An arginine on a surface loop, met by two acidic side chains and an aromatic ring from the starting binder, is the most distinctive residue of this site. It belongs to a phosphotyrosine protein phosphatase I domain-containing protein from Agromyces, and the design facing it is a 94-residue minibinder. Every structure and every conclusion about binding here comes from computational prediction, with nothing measured.

Target sequence: MDPDEFRVLVVCTGNINRSALAAALLRTWVDRYLPTDAAARVVVTSAGLAAPVGRPMRSRTRAITERLGADGRAHRATQVDERVIGGADLVLTADVAHRDGVLGMVPSMLRSTFTIREAGGIAAGLGPAPAPASVDELRSRVAAFGRRRAFGVDDDGDITDPQGRDDDAYRAMAREEVPPLASIAATLFGMPPADVHSLRATVEDPDAFSFEGLGRSDASGSGGASATSRGGRVRRWFGRRDT

Starting binder: GLTRKEVLEAVRKFFEAHPDEIGEFPPSVDEVKKTMNPDEPLSEEEQDALFSVLMGLQKYYLKAPDDVKPKIKQLIENVNKIFAESDKQAKAAR

Backbone model:
């Protein structure tokens, strides 16, 4: 573990949807809300427990990622191992089975390994905090997550796995994953509450994501989504990059 | 070497031999096998089906007995060769 770096690892099964989206968002938010020097000390990676190694983010997940202002194009799926888990300051998983898998590999990470939804609930309870002053402060904030879990934060469990499923499964993934990640970013990385609220409103909007022209799911949701997507994208939903 | 269909049939047999460990062979693979053209890059639907196969194989690989792991690794490598061939075909078509 490099004492000068704060390392976040996001884990799901394939590292082509859930953990790939999460890592891209967290990277973008770290870069946006932390000063350049502090952002450079935060390392966000992702991996899969059963990854199709080397494959890119799935096209619908990339569309969600880009709609939310992040870049998924460089992502390549990687297989998780004990070294990568053990080197993290914080491990976030898409579901309880993934958390159990991570802890089966490296039991010593118990106090630093959470499902995204669990950590999001803890973060929401702790509330937003200013951008951290140091890596040590980030580690102290993560220690607070561990203490909070021990005193009654329940697992809400699982983010939908959209792989091989229809467009609505991808929308469910975003709706379930993005708000807890935003809460985590508000507590850890200084994301303002207004941006947390905006992200939640976006993913809860049934028209937020258009998958027009993206393969096989056209039969399930193609007609309605195509008519609205272009008018709603005058600015990124983060909205403030031009100013 | 093995054709795409031969690779997928070997994988199907392996899933069927290990139903409690891997789960069901993805029905989408059976569908895409019917129309799969070995001379063309994989369609989006074919890629989804093969990702499901790779994820199932890797899931069992992580917990499999040591004497089973070499077979699983071989199956994963053969599926990855399908992706590599597809990537080559897509590049050549540009």

That arginine is target R58. From the binder's third helix, E44 and D48 form salt bridges with it, while F51 lies against it and against target I16, P52 and R55. Further along, binder L54 meets target P52, binder M55 meets target T13 and G14, and binder Q58 meets target A50. The fourth helix brings F83 and D87 to target R55. Every substitution is in the binder, and each variant is compared with the reference, the best design up to that point.

Problem: Is the E44→S variant predicted to strengthen or weaken binding to the target?

Solution: Predicted to strengthen it, and S44 enters the reference. The glutamate has a salt bridge to target R58 and a hydrogen bond to target S59, whereas serine only grazes target R58 and R60. The binder repositions, and its D48 loses a salt bridge to target R216. These lost contacts do not explain the gain.

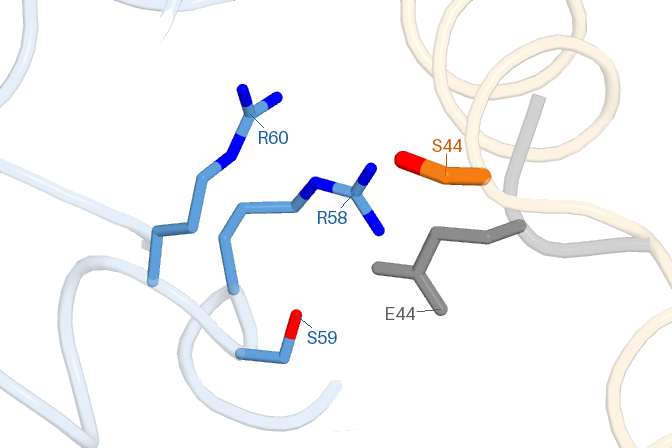
E44→S near target R58, S59 and R60, with the old side chain gray, the new one orange and target residues blue. Only one of the repeated predictions is pictured each time, with dashes for its possible hydrogen bonds; the text goes by what most predictions agree on, which may be fewer bonds.

Problem: Would the F51→H/L54→E/D87→A variant be a stronger or a weaker candidate for binding the target?

Solution: Much weaker, it seems, with no reliable placement of the binder. In the reference, F51 contacts target I16, P52, R55, R58 and Q163, L54 covers target P52, and D87 pairs with target R55. The variant changes two nonpolar contacts and removes a charge together, so no single substitution can be blamed.

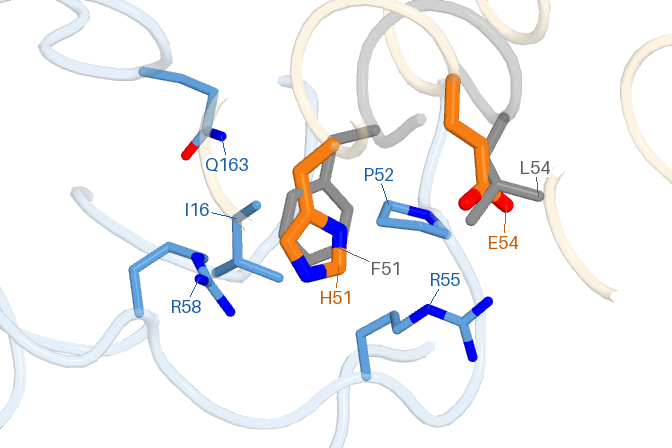
F51→H/L54→E with target I16, P52, R55, R58 and Q163.

Problem: Is L62→N tolerated without loss of predicted affinity?

Solution: Yes, with predicted affinity about unchanged, and the reference keeps L62. Leucine rests against target Q79, while asparagine hydrogen-bonds to the backbone of target L49. As the binder adjusts, its Q58 loses a hydrogen bond to target Q79, so gain and loss may cancel.

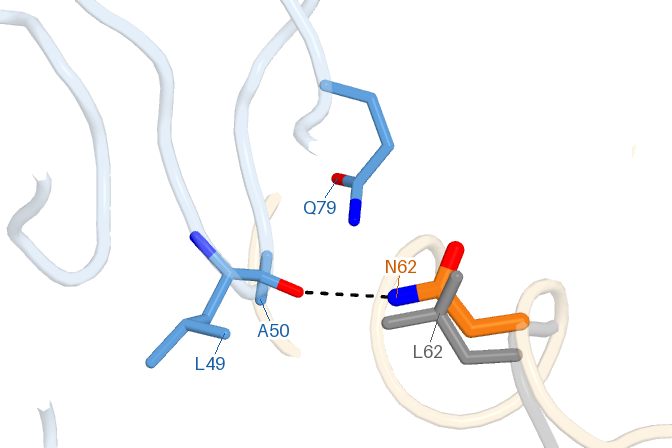
L62→N beside target L49, A50 and Q79.

Problem: Is the L54→V variant predicted to strengthen or weaken binding?

Solution: Predicted to weaken it greatly. Leucine lies against the ring of target P52, and with valine no dependable complex emerges. Valine branches right next to the backbone, which may fit this spot in the helix poorly, even though it is just as nonpolar in character.

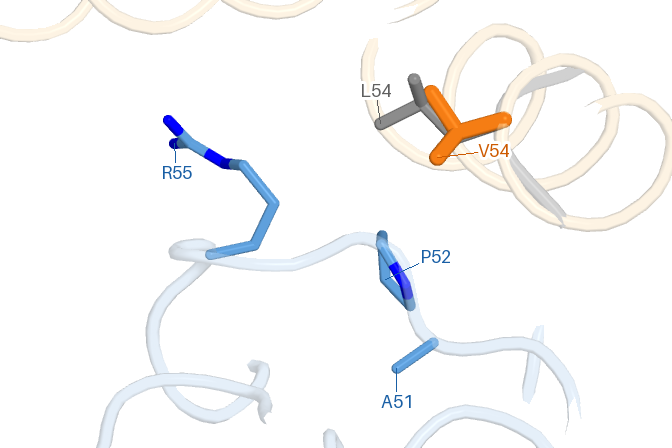
L54→V overlaid on the earlier pose, near target A51, P52 and R55.

Problem: Would S44→D/F51→E/M55→F make a stronger or a weaker candidate?

Solution: Far weaker, it seems, and the binding arrangement becomes uncertain. Binder S44 has only marginal contact to lose, but F51 is central and M55 fits against target T13 and P52. A rigid ring may be a poor replacement for flexible methionine, though the three effects cannot be separated.

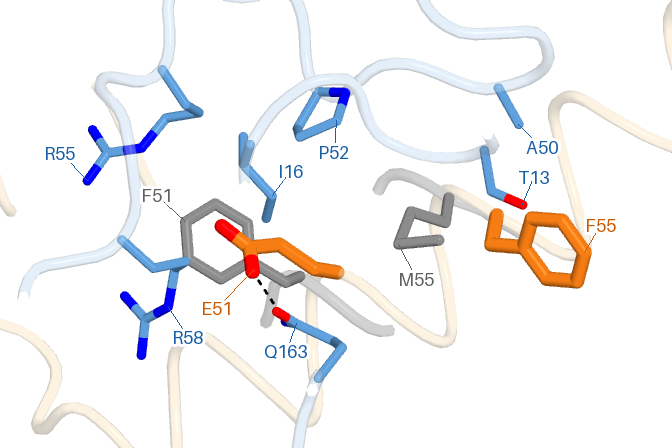
F51→E/M55→F among target T13, I16, P52, R55 and R58.

Problem: Is F83→W tolerated without loss of predicted affinity?

Solution: No, predicted affinity falls sharply. The phenylalanine lies against target R55, a common partnership between an aromatic ring and arginine. Tryptophan can do the same chemistry, yet the variant finds no convincing position. Its larger ring may crowd the interface or the binder's own helices.

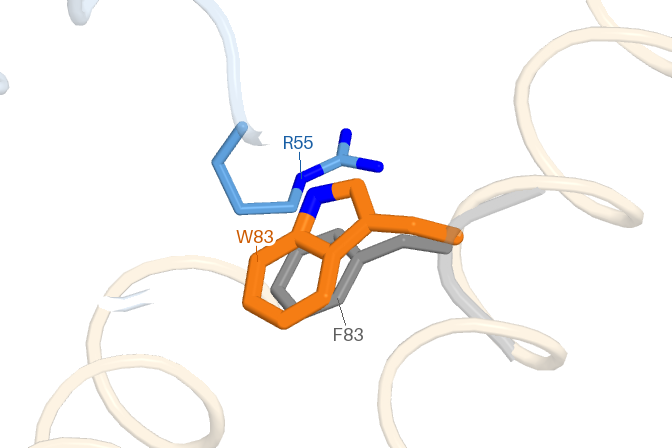
F83→W overlaid on the earlier pose, next to target R55.

Problem: Is the K59→S variant predicted to strengthen or weaken binding?

Solution: Predicted to weaken it severely, leaving the placement unresolved. Binder K59 touches target A50, presumably through a hydrocarbon stem that serine lacks. That modest contact hardly explains so large a loss.

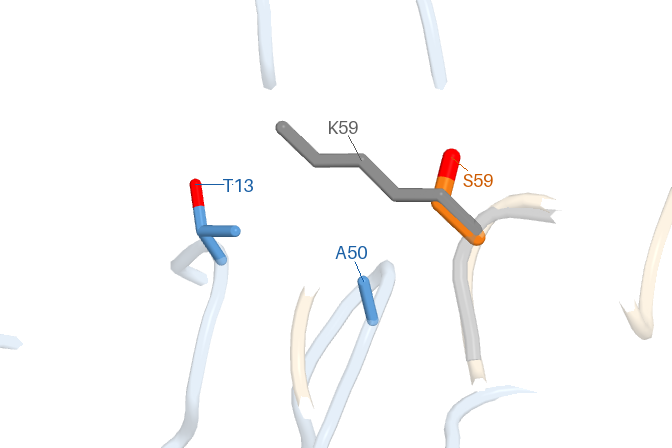
K59→S overlaid on the earlier pose, near target T13 and A50.

Problem: Would the F51→D variant be a stronger or a weaker candidate?

Solution: Stronger, it seems, and D51 joins S44 in the reference. The aspartate gives up the ring's contacts with target P52 and Q163, still touches target I16 and R55, and forms salt bridges with both target R55 and R58. A negative charge probably suits the space between two arginines better than a ring does.

The binder also resettles. Its Q47 moves a hydrogen bond from target R58 to R55, and new hydrogen bonds involving the backbone link binder S44 to target R58 and binder D48 to target Q163. Binder D48 loses its packing against target G164, and binder D87 its salt bridge to target R55.

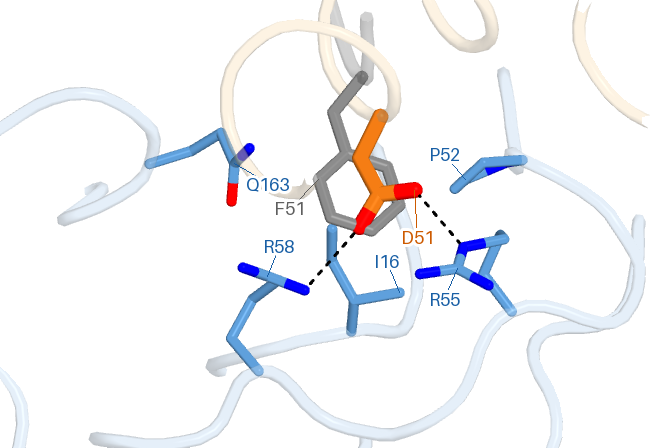
F51→D among target I16, P52, R55, R58 and Q163.

Problem: Is S44→E tolerated without loss of predicted affinity?

Solution: Yes, and predicted affinity even improves, so E44 returns to the reference. Glutamate keeps the backbone hydrogen bond to target R58 and adds salt bridges to target R58 and R60, a hydrogen bond to S59 and contact with L214 and G215. Binder E45 also bonds to the backbone of target R216. Because D51 is the only other change since serine was preferred, the value of an acid at 44 appears to depend on how D51 seats the helix.

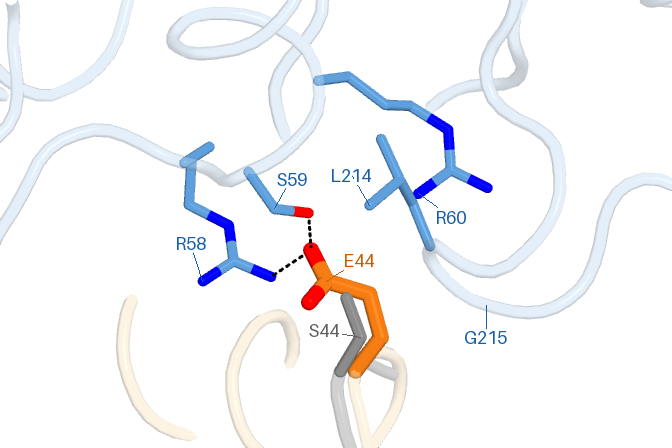
S44→E with target R58, S59, R60, L214 and G215.

Problem: Is the Q58→I variant predicted to strengthen or weaken binding?

Solution: Predicted to weaken it markedly. The glutamine touches target A50, A51 and Q79 and hydrogen-bonds to Q79. Isoleucine meets target A50 and P52 but cannot make that bond. In the altered arrangement, binder L54 leaves target R55 and binder L62 leaves target Q79, suggesting that the glutamine holds this end of the helix in place.

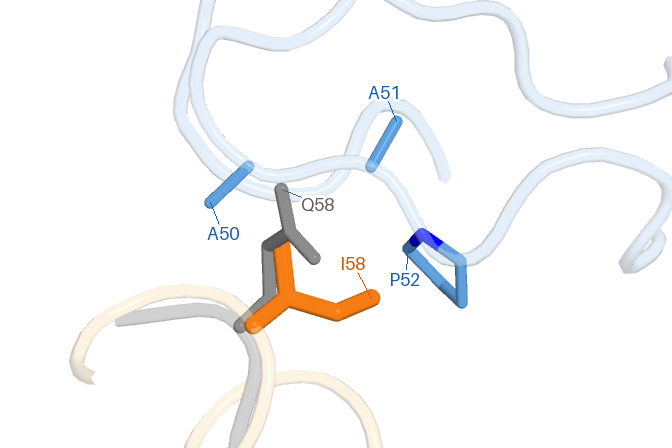
Q58→I near target A50, A51 and P52, with the old binder overlaid on the new pose.

Problem: Would D48→Y/L54→I/K59→Y make a stronger or a weaker candidate?

Solution: Much weaker, it seems, with no trustworthy model of the complex. Binder D48 forms a salt bridge with target R58 and hydrogen bonds with target Q163 and the G164 backbone, a network that bulky, neutral tyrosine is unlikely to reproduce. Yet isoleucine also puts valine-like branching beside target P52, and the lysine brushing target A50 is replaced, so the cause stays open.

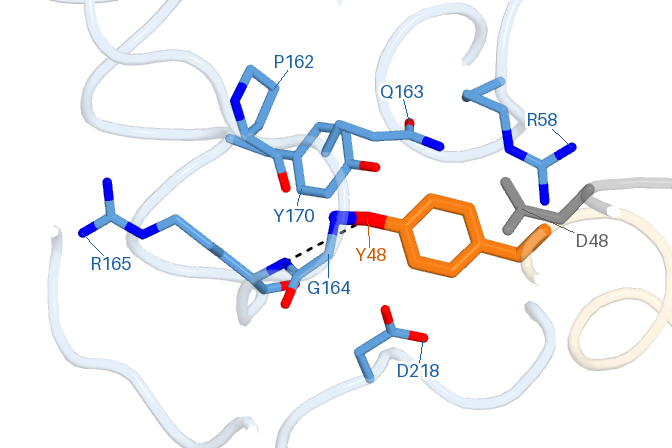
D48→Y near target R58, Q163, G164 and Y170.

Problem: Is Q47→S/Q58→R/N80→D tolerated without loss of predicted affinity?

Solution: No, much predicted affinity is lost, and the docking becomes unreliable. Binder Q47 hydrogen-bonds to target R55, binder Q58 bonds to target Q79, and binder N80 only skims target R55. Serine may be too short for the first bond and arginine too large for the second, but neither is tested alone.

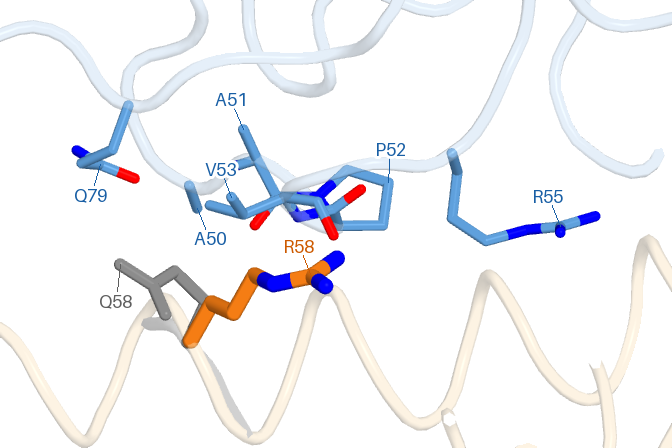
Q58→R overlaid on the earlier pose, near target A50, P52, R55 and Q79.

Problem: Is the M55→R/Q58→I/K59→E variant predicted to strengthen or weaken binding?

Solution: Predicted to weaken it greatly, with no clear binding position. Binder M55 nestles against target T13, G14 and P52, an uncharged patch that may not welcome arginine, and binder K59 has only a faint contact with target A50. Since Q58→I is damaging by itself, this variant says little about the other two substitutions.

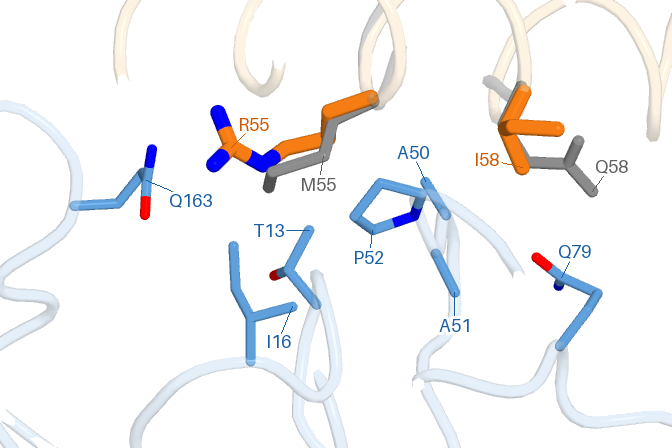
M55→R/Q58→I overlaid on the earlier pose, among target T13, A50, P52 and Q79.

Problem: Would the E44→D/L54→N/R94→E variant be a stronger or a weaker candidate?

Solution: Stronger, it seems, and all three substitutions pass into the reference. The shorter D44 keeps its bonds to target R58 and S59 but lets go of R60, L214 and G215. N54 still touches target P52, though no longer R55, and position 94 has no lasting contact either way. The binder moves, and its E45 loses the bond to target R216. These contacts do not account for the gain, and no one substitution can take the credit. We do learn that position 54 need not be hydrophobic in this setting.

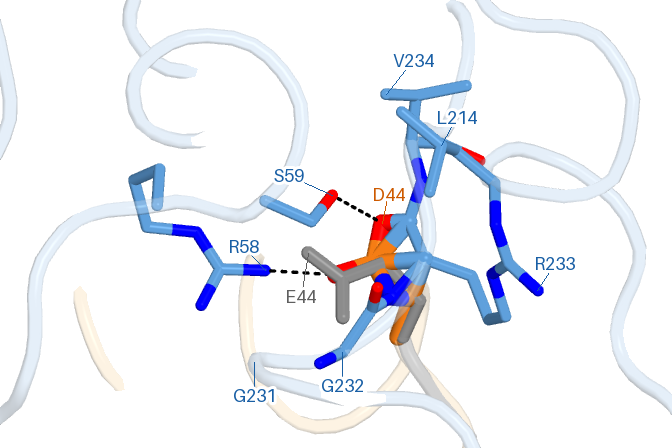
E44→D near target R58, S59 and L214, with the old binder overlaid on the new pose.

Problem: Is S28→D/D51→E/M55→F tolerated without loss of predicted affinity?

Solution: No, predicted affinity drops steeply, and the binder cannot be placed with confidence. Its S28 makes no consistent contact. Glutamate keeps the charge of D51 but may be too long to sit between target R55 and R58, while phenylalanine may crowd the methionine's place against target T13, G14, P52 and Q163. Both variants carrying this pair fare badly, and neither separates the two.

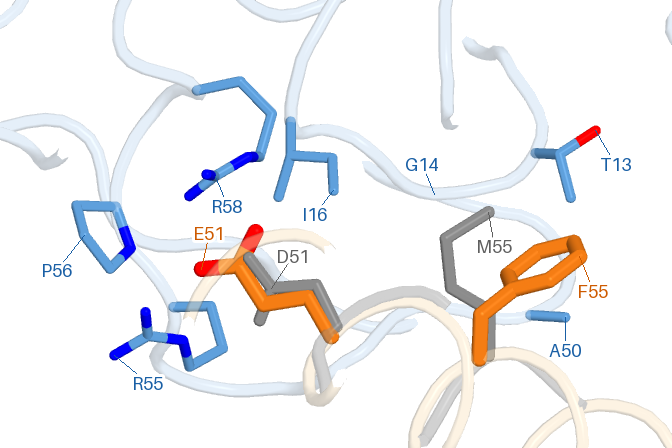
D51→E/M55→F overlaid on the earlier pose, among target T13, G14, R55 and R58.

Problem: Is the A93→V variant predicted to strengthen or weaken binding?

Solution: Neither; predicted binding stays about the same, and the reference keeps A93. Alanine only brushes target A225, and valine makes no lasting contact as the binder shifts. This end of the chain probably contributes little.

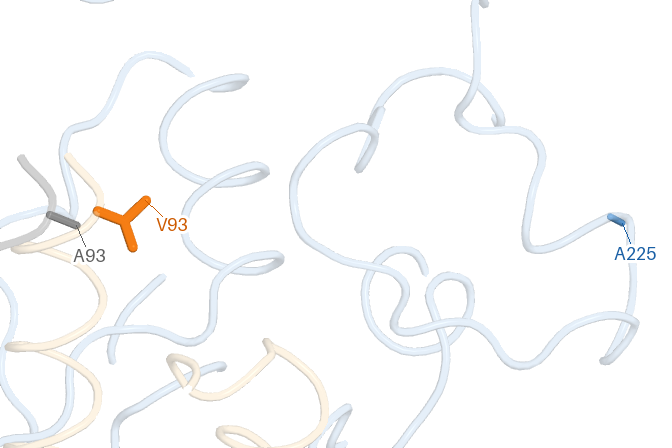
A93→V and target A225.

Problem: Would the E45→D variant be a stronger or a weaker candidate?

Solution: Neither; it seems equivalent, so E45 stays. The glutamate has no regular partner in this reference, and aspartate, with some repositioning, just reaches target R60. Charge is conserved, and so light a touch appears to add little.

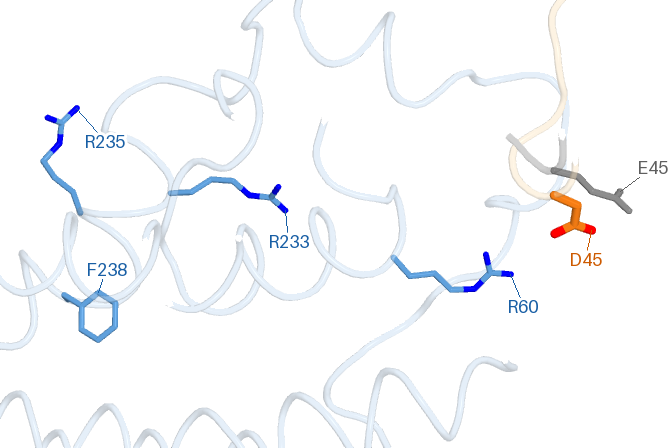
E45→D with target R60, R233, R235 and F238.

Problem: Is D30→R tolerated without loss of predicted affinity?

Solution: Yes, with predicted affinity essentially unchanged, and the reference keeps D30. Neither side chain engages the target consistently from the second helix, which probably explains why reversing the charge matters so little. The binder settles differently, bringing its D44 against target G215 without evident benefit.

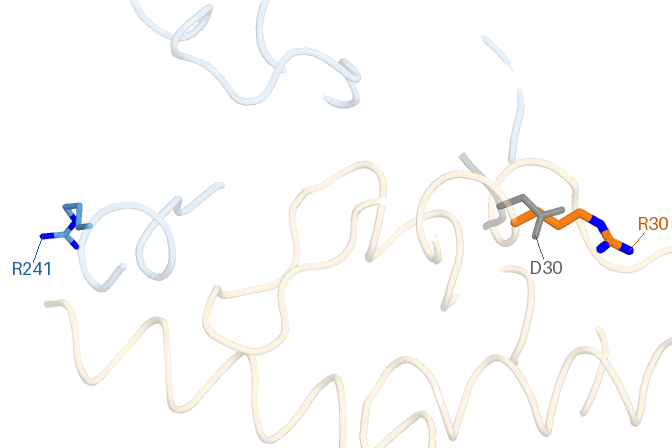
D30→R and target R241.

The best design overall carries E44→D/F51→D/L54→N/R94→E relative to the start. It is predicted to bind far better, with a confidently modelled interface.

Final binder: GLTRKEVLEAVRKFFEAHPDEIGEFPPSVDEVKKTMNPDEPLSDEEQDALDSVNMGLQKYYLKAPDDVKPKIKQLIENVNKIFAESDKQAKAAE

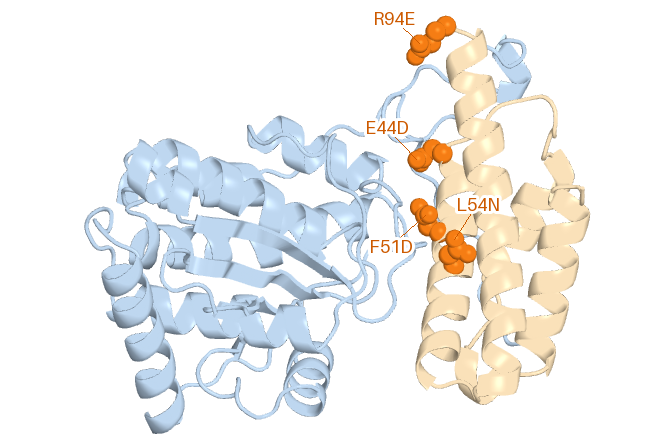
The whole final complex, with the target pale blue, the binder pale orange and side chains that differ from the start as orange spheres.

So what does this target want? The predictions favor a helix that presents acids to its arginines. Binder D51 bridges target R55 and R58, D48 links target R58 and Q163, and an acid at 44, once D51 is present, engages target R58 and S59. Binder Q47 and S52 add hydrogen bonds to target R55 and Q163, respectively.

Beyond the charges, the favored design has flexible methionine at binder position 55 against target T13, G14 and P52, glutamine at 58 to bond with target Q79, and phenylalanine at 83 against target R55. Position 54 accepts leucine or, in the final combination, asparagine, while 30, 45, 62 and 93 each tolerate the substitution tried.

The predictions argue against valine at 54, isoleucine at 58, serine at 59 and tryptophan at 83. Glutamate at 51 and bulky replacements at 48 or 55 also deserve caution, although they appear only alongside other substitutions.